Notebook: a nanobody against the ribosomal processing protease Prp

A glutamate in a helix is the most distinctive residue of this site: a negative charge set among isoleucines and an asparagine, with a strand carrying phenylalanine, threonine and valine close by. The target is Prp, a cysteine protease from Eubacteriales that trims a ribosomal protein during ribosome assembly. The binder is a nanobody, and both chains are numbered sequentially from their first residue.

Target sequence: MIRVKVYKSNEGKIQGFKCFGHAGYAYAGEDIVCAAVSMLVINTINSIEKFLPEEHFTVKTDEESGLIDFKFSNDPSEKAELLLNSMVLGLQTVEKNYESKYVKLEF

Starting binder sequence: QVQLQESGGGLVMTGGSLRLSCAVSGRTSSVYGYAWFRQAPGKEREFVSGMVIINGRTYSADSVKDRFTISRDKTKNTVYLQMNSLKPEDTAVYYCAAEEEYINGLIADPSEYDYWGQGTQVTVSS

This is the structural model for those sequences.
């Protein structure tokens, strides 16, 4: 199972996310659930880096655990928040389509 | 702990090619990125080329952009620097480096890298 923790401020503003684990839907290299989650997460990080280069963030990863831990260093811009909320929407769609068996979001 | 060991340095003629290797060992799963730096006599250590593991993106200093290529063989746990069209200005000690935490905008900053090799000498003669 992939677990996604969404970081929020006291005011409910998205501050980052942490995902870890493996979907376990199929064999490595054939796991379409794992591929969908990875693409959503990686594309979001790449989009912030490419389009919003002024945003300050850190990333930690671990290939064995499937860890990606993304944190804004300061409050994100509205555009950065939109990109993260777009990623969350996509992840919620995957969670729902597979009945929360392979992906689970926590807030 | 991550350990890095460079090899493949040596003497090469102007216009020649050389491939540096960096053997990576230890807890490599937590590495976010690898880079090559170089230091010429009397100069500061400067960024050459780097890569990010999760997306495979690579970055290079303008002075080497079309001549040097960083790559990684995951099965051998080895990072490479392919150096083509070598010039006397490329003469330096080349260092392999690894980082566990990425801070955006700092890929070229030596302070971003947690682990370093001992270096390998590259000498380009005319």
């Amino acid at each position: 199972m992939i677990r996604v923790k969404v970081y929020k401020s006291n005011e409910g503003k998205i501050q980052g996310f942490k995902c870890f684990g493996h979907a376990g839907y199929a064999y490595a290299g054939e796991d379409i659930v794992c591929a969908a989650v990875s693409m959503l997460v990686i594309n979001t990080i790449n989009s912030i880096e490419k389009f919003l280069p002024e945003e300050h963030f850190t990333v930690k990863t671990d290939e064995e655990s499937g860890l990606i831990d993304f944190k804004f260093s300061n409050d994100p811009s509205e555009k950065a928040e939109l990109l993260l909320n777009s990623m969350v929407l996509g992840l919620q769609t995957v969670e729902k389509n597979y009945e929360s068996k392979y992906v689970k979001l926590e807030f | 702990q991550v350990q890095l060991q460079e090899s493949g340095g040596g003497l090469v003629m102007t216009g020649g090619s050389l491939r540096l290797s960096c053997a990576v060992s230890g807890r490599t799963s937590s590495v976010y990125g690898y880079a090559w730096f170089r230091q010429a006599p009397g100069k500061e250590r400067e960024f050459v080329s780097g890569m990010v593991i999760i997306n495979g993106r690579t970055y290079s200093a303008d002075s080497v952009k079309d001549r040097f290529t960083i790559s990684r063989d995951k099965t051998k746990n080895t990072v490479y620097l392919q150096m083509n069209s070598l010039k006397p200005e490329d003469t330096a000690v080349y260092y392999c480096a690894a980082e566990e935490e990425y801070i955006n905008g700092l890929i070229a900053d030596p302070s971003e890298y947690d682990y370093w090799g001992q270096g390998t000498q590259v000498t380009v003669s005319s």

The glutamate is the target's Glu49. In the starting model the binder's Arg57 forms a salt bridge with it, and the binder's Tyr102 hydrogen-bonds to it while also covering the target's Phe57 and Val59. The binder's Asn104 holds the target's Phe57, and its Ser29 and Tyr32 reach the target's Asp62 and Thr61. Structures and outcomes alike are computed here, and only experiments could confirm them. Every mutation below is in the binder. Each round is compared with the reference, meaning the best design so far.

1. Round one puts tyrosine in place of Asn104, in CDR3. Once this variant is considered, binding is expected to decrease relative to the reference, which stays as it is. Asn104 hydrogen-bonds through its side chain to the backbone of the target's Glu55 and Phe57. Tyr104 reaches the backbone of Glu49 instead and spreads over Glu49, Pro53 and Phe57, while the binder's Tyr102 loses its packing against Glu49. The likely reason is that the added ring surface does not repay the polar contacts given up.

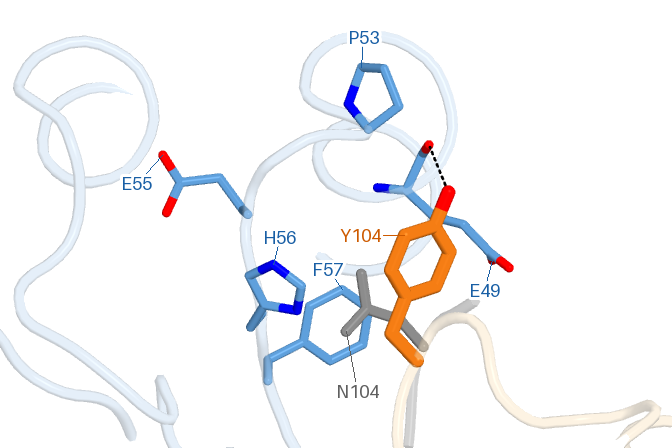
Tyrosine (orange) in place of Asn104 (gray), with the target's Glu49, Pro53, Glu55, His56 and Phe57 in blue. Dashes in these pictures mark polar contacts in a single prediction; the discussion ignores those that don't recur across predictions.

2. Round two combines leucine in place of Tyr32 (CDR1), asparagine in place of Tyr59 (CDR2) and glutamine in place of Tyr102 (CDR3). If these mutations are made, the binder is predicted to bind the target far worse, and the reference is kept. In the reference, Tyr32 covers the target's Val59 and Thr61, Tyr59 only grazes Glu49, and Tyr102 holds Glu49, Phe57 and Val59. The variant has no reliable modelled placement, so its new contacts are unknown. Three aromatic rings go at once, which probably hurts, but the round cannot say which matters most.

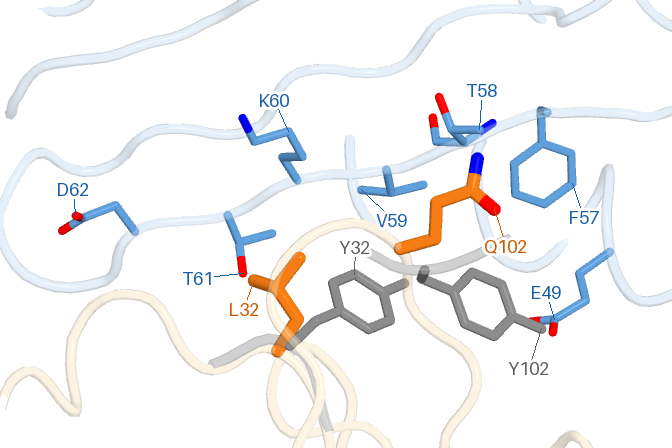
Glutamine in place of Tyr102 and leucine in place of Tyr32, laid onto the earlier design's pose, near the target's Glu49, Phe57, Val59 and Thr61.

3. Round three puts glycine in place of Asn55, in CDR2. If it is introduced, the predicted verdict for binding is no real change, and the reference stands. Asn55 hydrogen-bonds to the target's Asn46; Gly55, with no side chain to offer, only brushes Ile42 and Asn46. Nearby, the binder's Arg57 picks up a hydrogen bond to Asn46 and Ile54 settles against Ile42. These new contacts may make up for the lost one.

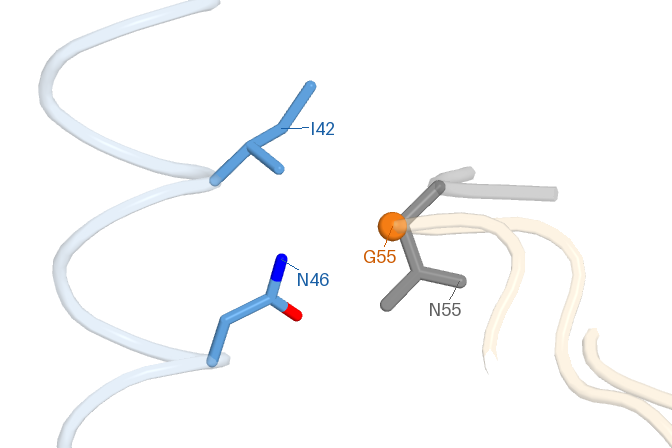
Glycine in place of Asn55, beside the target's Ile42 and Asn46.

4. Round four puts glutamine in place of Asn55. Once this variant is considered, binding is expected to increase relative to the reference, so Gln55 is carried forward. The hydrogen bond to the target's Asn46 survives the change, and the binder's Ile54 now also touches the target's Ile68. Glutamine keeps the same polar group on a longer side chain, which seems to suit this spot.

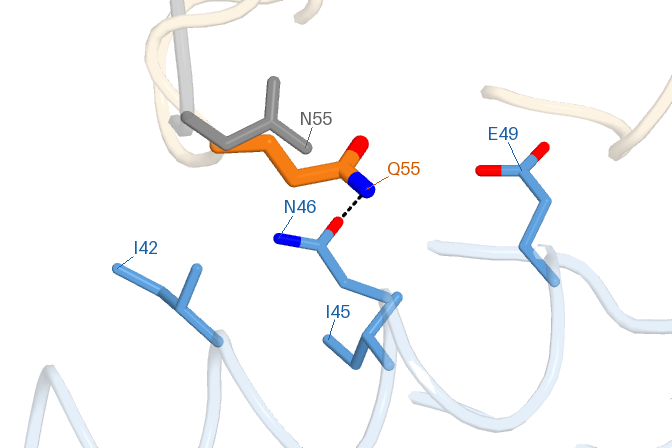
Glutamine in place of Asn55, near the target's Ile42, Ile45, Asn46 and Glu49.

5. Round five puts glycine in place of Ser30, in CDR1. If this mutation is made, the binder is predicted to bind the target about equally well, and the reference is unchanged. Before and after, residue 30 makes only slight contact with the target's Thr61 and Asp62. Elsewhere, the binder's Tyr59 gains a hydrogen bond to Glu49, while its Arg72 loses a salt bridge with Glu63. So small a side chain at the margin probably has little to lose.

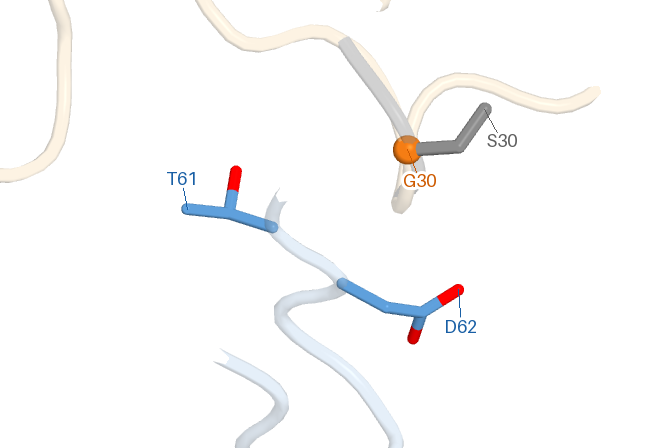
Glycine in place of Ser30, beside the target's Thr61 and Asp62.

6. Round six combines glycine in place of Ser30, leucine in place of Arg57 and arginine in place of Asn104. If they are introduced, the predicted verdict for binding is improvement, and all three are carried forward. Gly30 still makes only slight contact. Arg57, which in this reference merely skims the target's Asn46, gives way to a leucine resting on Glu49 and Lys50. Arg104 forms a salt bridge with Glu49, hydrogen-bonds to the backbone of Glu49, Leu52 and Glu55, and covers Pro53 and Phe57. Opposite charges meeting at Glu49 may well help, though this round does not separate the three mutations.

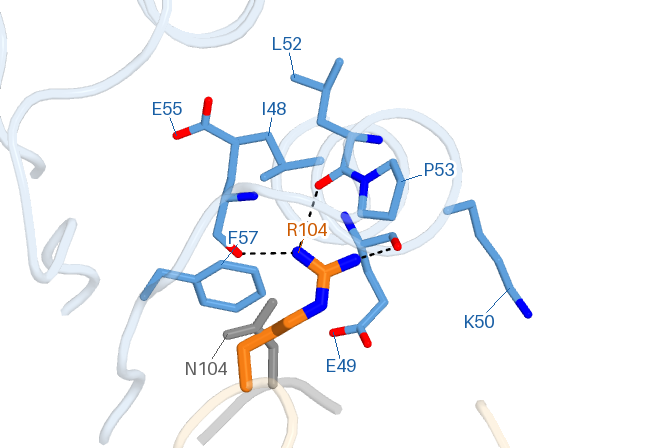
Arginine in place of Asn104, among the target's Glu49, Leu52, Pro53, Glu55 and Phe57.

7. Round seven puts leucine in place of Ile103, in CDR3. Once this variant is considered, binding is expected to decrease sharply relative to the reference, which is kept. Ile103 sits against the target's Thr58, and the leucine variant has no dependable modelled pose. The two side chains are equal in size and both greasy, so their different branching is the likeliest cause.

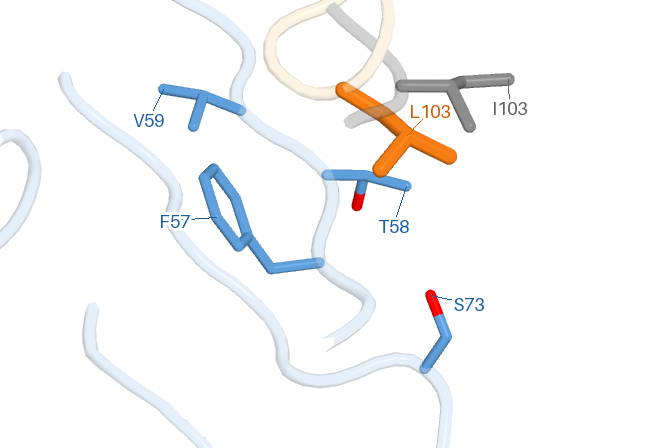
Leucine in place of Ile103, laid onto the earlier design's pose, near the target's Phe57, Thr58, Val59 and Ser73.

8. Round eight puts glycine in place of Arg104. If this mutation is made, the binder is predicted to bind the target worse, and Arg104 stays. Only the backbone pairing with the target's Phe57 remains; the salt bridge with Glu49 and the other side-chain contacts vanish. The binder's Tyr102 and Ile103 also lose their packing on Val59 and Thr58. Because this mutation is made alone, it suggests that the arginine side chain contributes to the gain of round six.

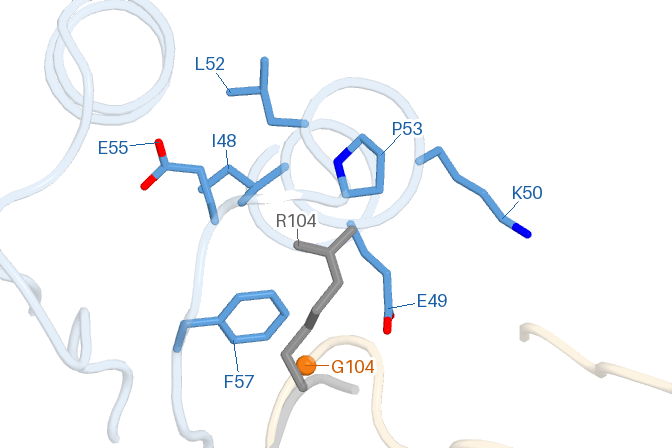
Glycine in place of Arg104, among the target's Glu49, Leu52, Pro53, Glu55 and Phe57.

9. Round nine puts tyrosine in place of Arg104. If it is introduced, the predicted verdict for binding is severe impairment, and the reference stands. Arg104 bonds to Glu49 by charge and to several backbone positions around it, whereas the tyrosine variant cannot be placed with confidence. A neutral ring cannot supply the positive charge, which probably accounts for part of the loss.

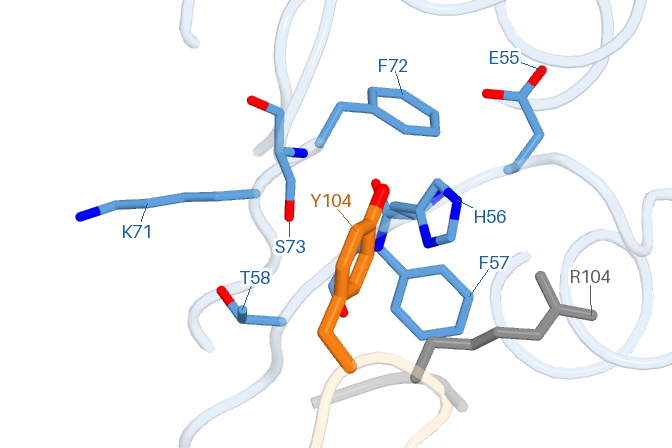
Tyrosine in place of Arg104, laid onto the earlier design's pose, near the target's Glu55, His56, Phe57 and Thr58.

10. Round ten combines aspartate in place of Tyr32, leucine in place of Ile54 and aspartate in place of Tyr102. Once this variant is considered, binding is expected to decrease greatly relative to the reference, which is kept. Tyr32 and Ile54 both lie on the target's Thr61, with Val59 and Ile68 alongside, and Tyr102 holds Glu49. No trustworthy pose emerges for the variant. An aspartate at 102 would bring negative charge towards Glu49, a plausible penalty, but the mutations are not separated.

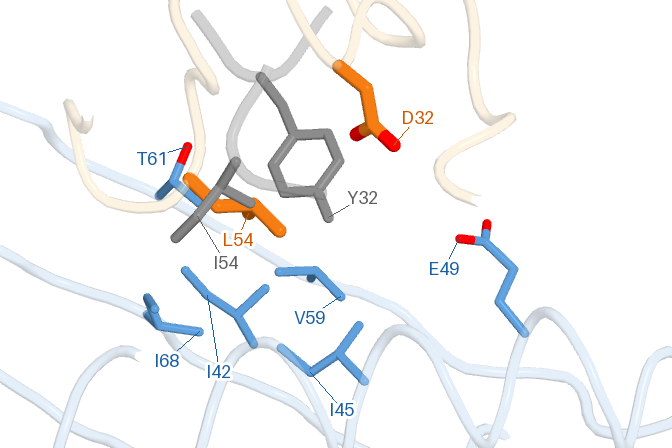
Leucine in place of Ile54 and aspartate in place of Tyr32, near the target's Ile42, Val59, Thr61 and Ile68.

11. Round eleven combines histidine in place of Ser29, phenylalanine in place of Ile54 and methionine in place of Tyr102. If these mutations are made, the binder is predicted to bind the target far worse, and the reference is unchanged. Ser29 hydrogen-bonds to the target's Asp62 and pairs by backbone with Glu63, Ile54 touches Thr61 and Ile68, and Tyr102 grips Glu49. The variant's own contacts cannot be read from its uncertain model. Tyr102 is again among the residues lost, yet the blame cannot be assigned.

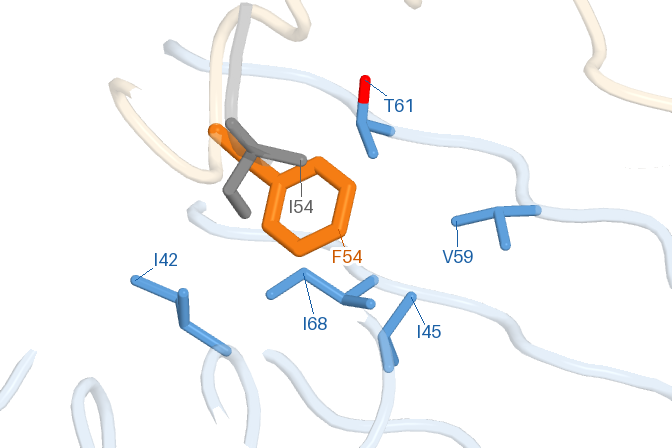
Phenylalanine in place of Ile54, near the target's Ile42, Ile45, Val59, Thr61 and Ile68.

12. Round twelve puts aspartate in place of Tyr59, in CDR2. If it is introduced, the predicted verdict for binding is essentially no change, and the reference stays. Tyr59 hydrogen-bonds to the target's Glu49, while Asp59 keeps no lasting contact with the target. The hydrogen bond therefore seems to add little.

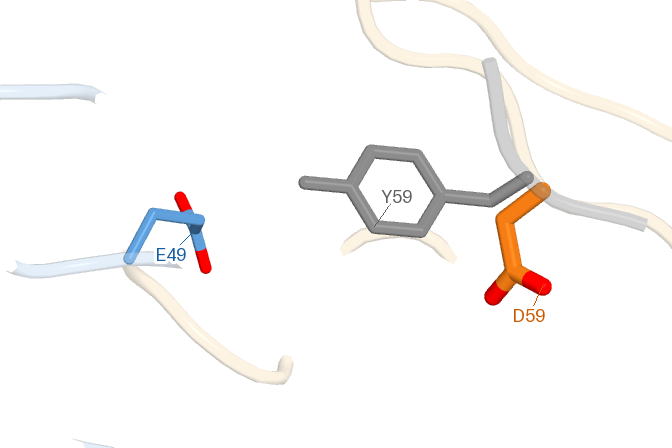
Aspartate in place of Tyr59, beside the target's Glu49.

13. Round thirteen puts valine in place of Gln55. Once this variant is considered, binding is expected to decrease sharply relative to the reference, so Gln55 remains. Both residues touch the target's Ile45 and Asn46 and keep a backbone hydrogen bond to Asn46. Valine, being nonpolar, loses the side-chain hydrogen bonds to Asn46 and Glu49, a probable part of the cost. The binder's Arg27 also loses its salt bridge with Glu64.

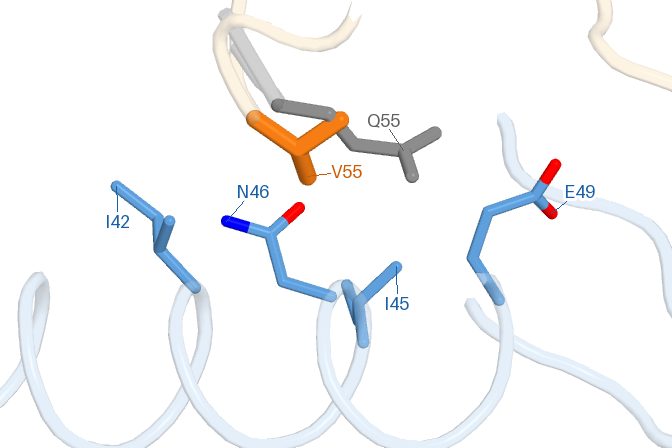
Valine in place of Gln55, near the target's Ile42, Ile45, Asn46 and Glu49.

14. Round fourteen puts methionine in place of Glu99, in CDR3. If this mutation is made, the binder is predicted to bind the target better, and Met99 is carried forward. Neither residue holds a steady contact with the target. The binder's Arg27 even loses its salt bridge with Glu64, and Tyr102 its packing on Val59. The contacts do not explain this gain.

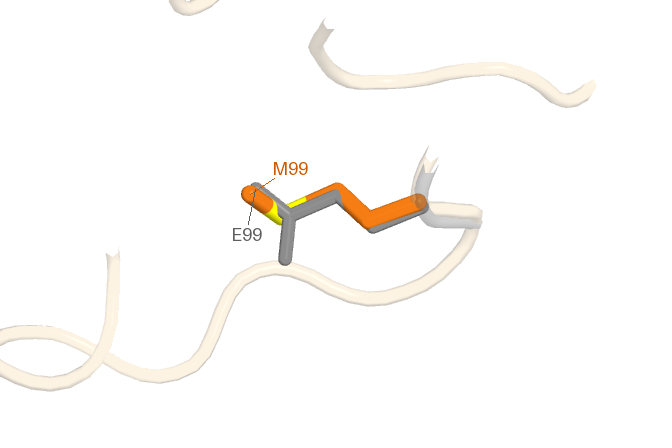
Methionine in place of Glu99, with no target residue close enough to be drawn.

15. Round fifteen puts proline in place of Tyr102. If it is introduced, the predicted verdict for binding is severe impairment, and the reference is kept. Tyr102 hydrogen-bonds to the target's Glu49, lies on Glu49 and Phe57, and pairs by backbone with Val59. The proline variant has no settled pose. Losing the aromatic side chain is a likely cause.

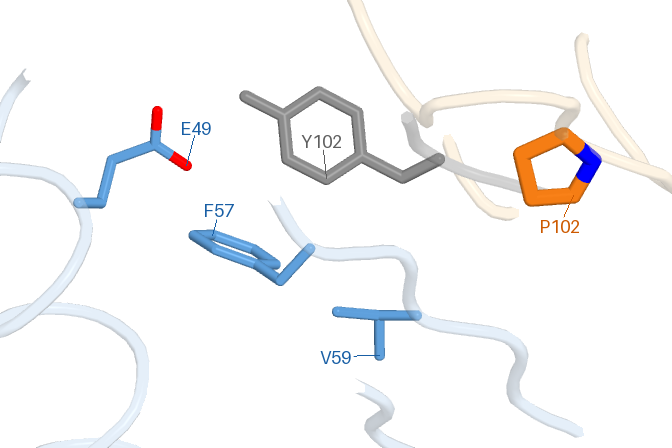
Proline in place of Tyr102, laid onto the earlier design's pose, near the target's Glu49, Phe57 and Val59.

16. Round sixteen puts arginine in place of Tyr32. Once this variant is considered, binding is expected to decrease greatly relative to the reference, which stands. Arg32 still covers the target's Val59 and Thr61, and the binder's Arg72 even gains a salt bridge with Glu63. The contact list does not account for the drop; the missing aromatic ring is one possibility.

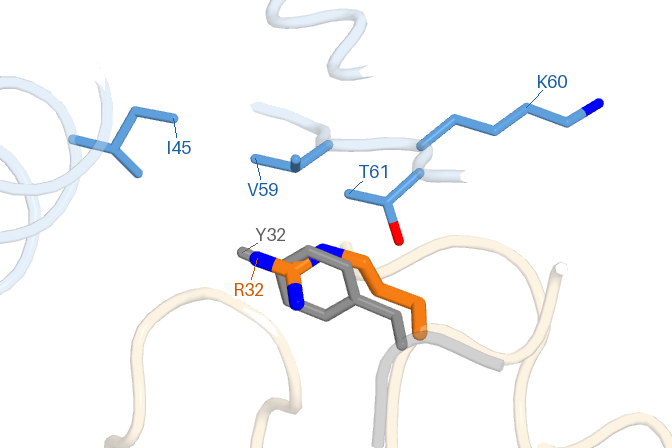
Arginine in place of Tyr32, near the target's Ile45, Val59, Lys60 and Thr61.

17. Round seventeen puts glutamate in place of Tyr59. If this mutation is made, the binder is predicted to bind the target about equally well, and the reference is unchanged. The hydrogen bond to the target's Glu49 disappears and nothing steady replaces it. As with aspartate, the position appears to carry little of the binding.

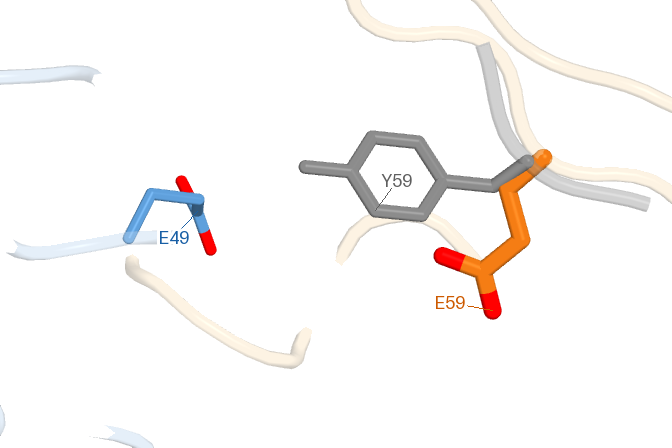
Glutamate in place of Tyr59, beside the target's Glu49.

18. Round eighteen puts glutamine in place of Tyr102, this time alone. If it is introduced, the predicted verdict for binding is severe impairment, and Tyr102 stays. Gln102 keeps the backbone pairing with the target's Val59 but loses the side-chain contacts with Glu49 and Phe57. Glutamine is polar but has no ring, so the aromatic surface probably matters here.

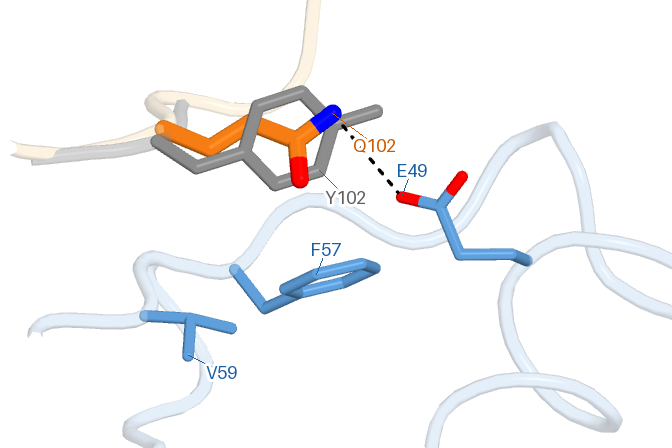
Glutamine in place of Tyr102, near the target's Glu49, Phe57 and Val59.

19. Round nineteen combines asparagine in place of Gln55, valine in place of Tyr102 and threonine in place of Ile103. Once this variant is considered, binding is expected to decrease sharply relative to the reference, which is kept. Gln55 bonds to the target's Asn46 and Glu49, Tyr102 holds Glu49 and Phe57, and Ile103 rests on Thr58. The variant's pose is unreliable. Losing the ring at 102 may be enough to do harm, but the shares of the three stay unknown.

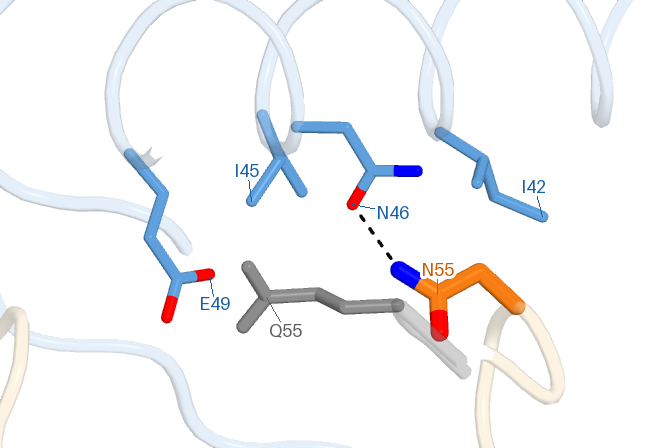
Asparagine in place of Gln55, near the target's Ile42, Ile45, Asn46 and Glu49.

The best design overall is therefore the reference set in round fourteen. It carries Gly30, Gln55, Leu57, Met99 and Arg104, and is predicted to bind far better than the starting binder.

Best binder sequence: QVQLQESGGGLVMTGGSLRLSCAVSGRTSGVYGYAWFRQAPGKEREFVSGMVIIQGLTYSADSVKDRFTISRDKTKNTVYLQMNSLKPEDTAVYYCAAMEEYIRGLIADPSEYDYWGQGTQVTVSS

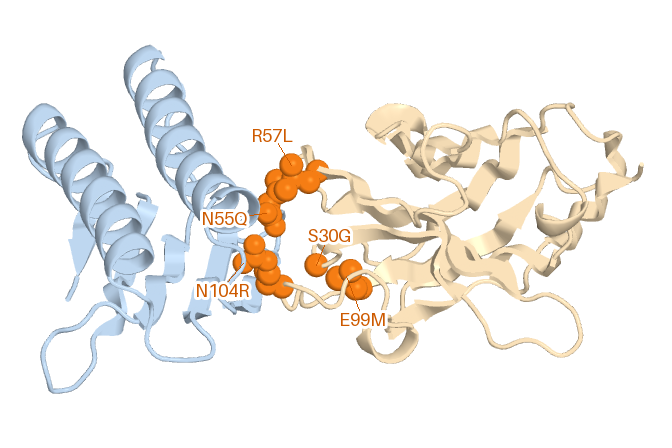
The whole complex, target in pale blue and binder in pale orange, with the side chains that differ from the start as orange spheres.

What this target wants, as far as the predictions favor anything, is a binder that surrounds Glu49 with the right partners. At binder position 102 they favor tyrosine, whose ring lies on Glu49 and Phe57: glutamine or proline alone is predicted to be far worse. At 104 they favor a long, positively charged arginine facing Glu49, while glycine and tyrosine both fall short. At 55 they favor glutamine, polar and long enough to reach Asn46 and Glu49; valine is best avoided, and asparagine and glycine rank level with each other in the earlier background.

Beside Thr58, isoleucine at 103 is favored, and even leucine is costly. Over Val59 and Thr61, tyrosine at 32 is favored over arginine; leucine and aspartate there were tried only in groups. Ser29 and Ile54 keep useful-looking contacts, but their replacements were never tested alone. Position 59 tolerates an acidic residue, and glycine at 30 is close to neutral. Leucine at 57 comes with a gain that it shares with other mutations, and methionine at 99 helps for reasons the contacts do not show.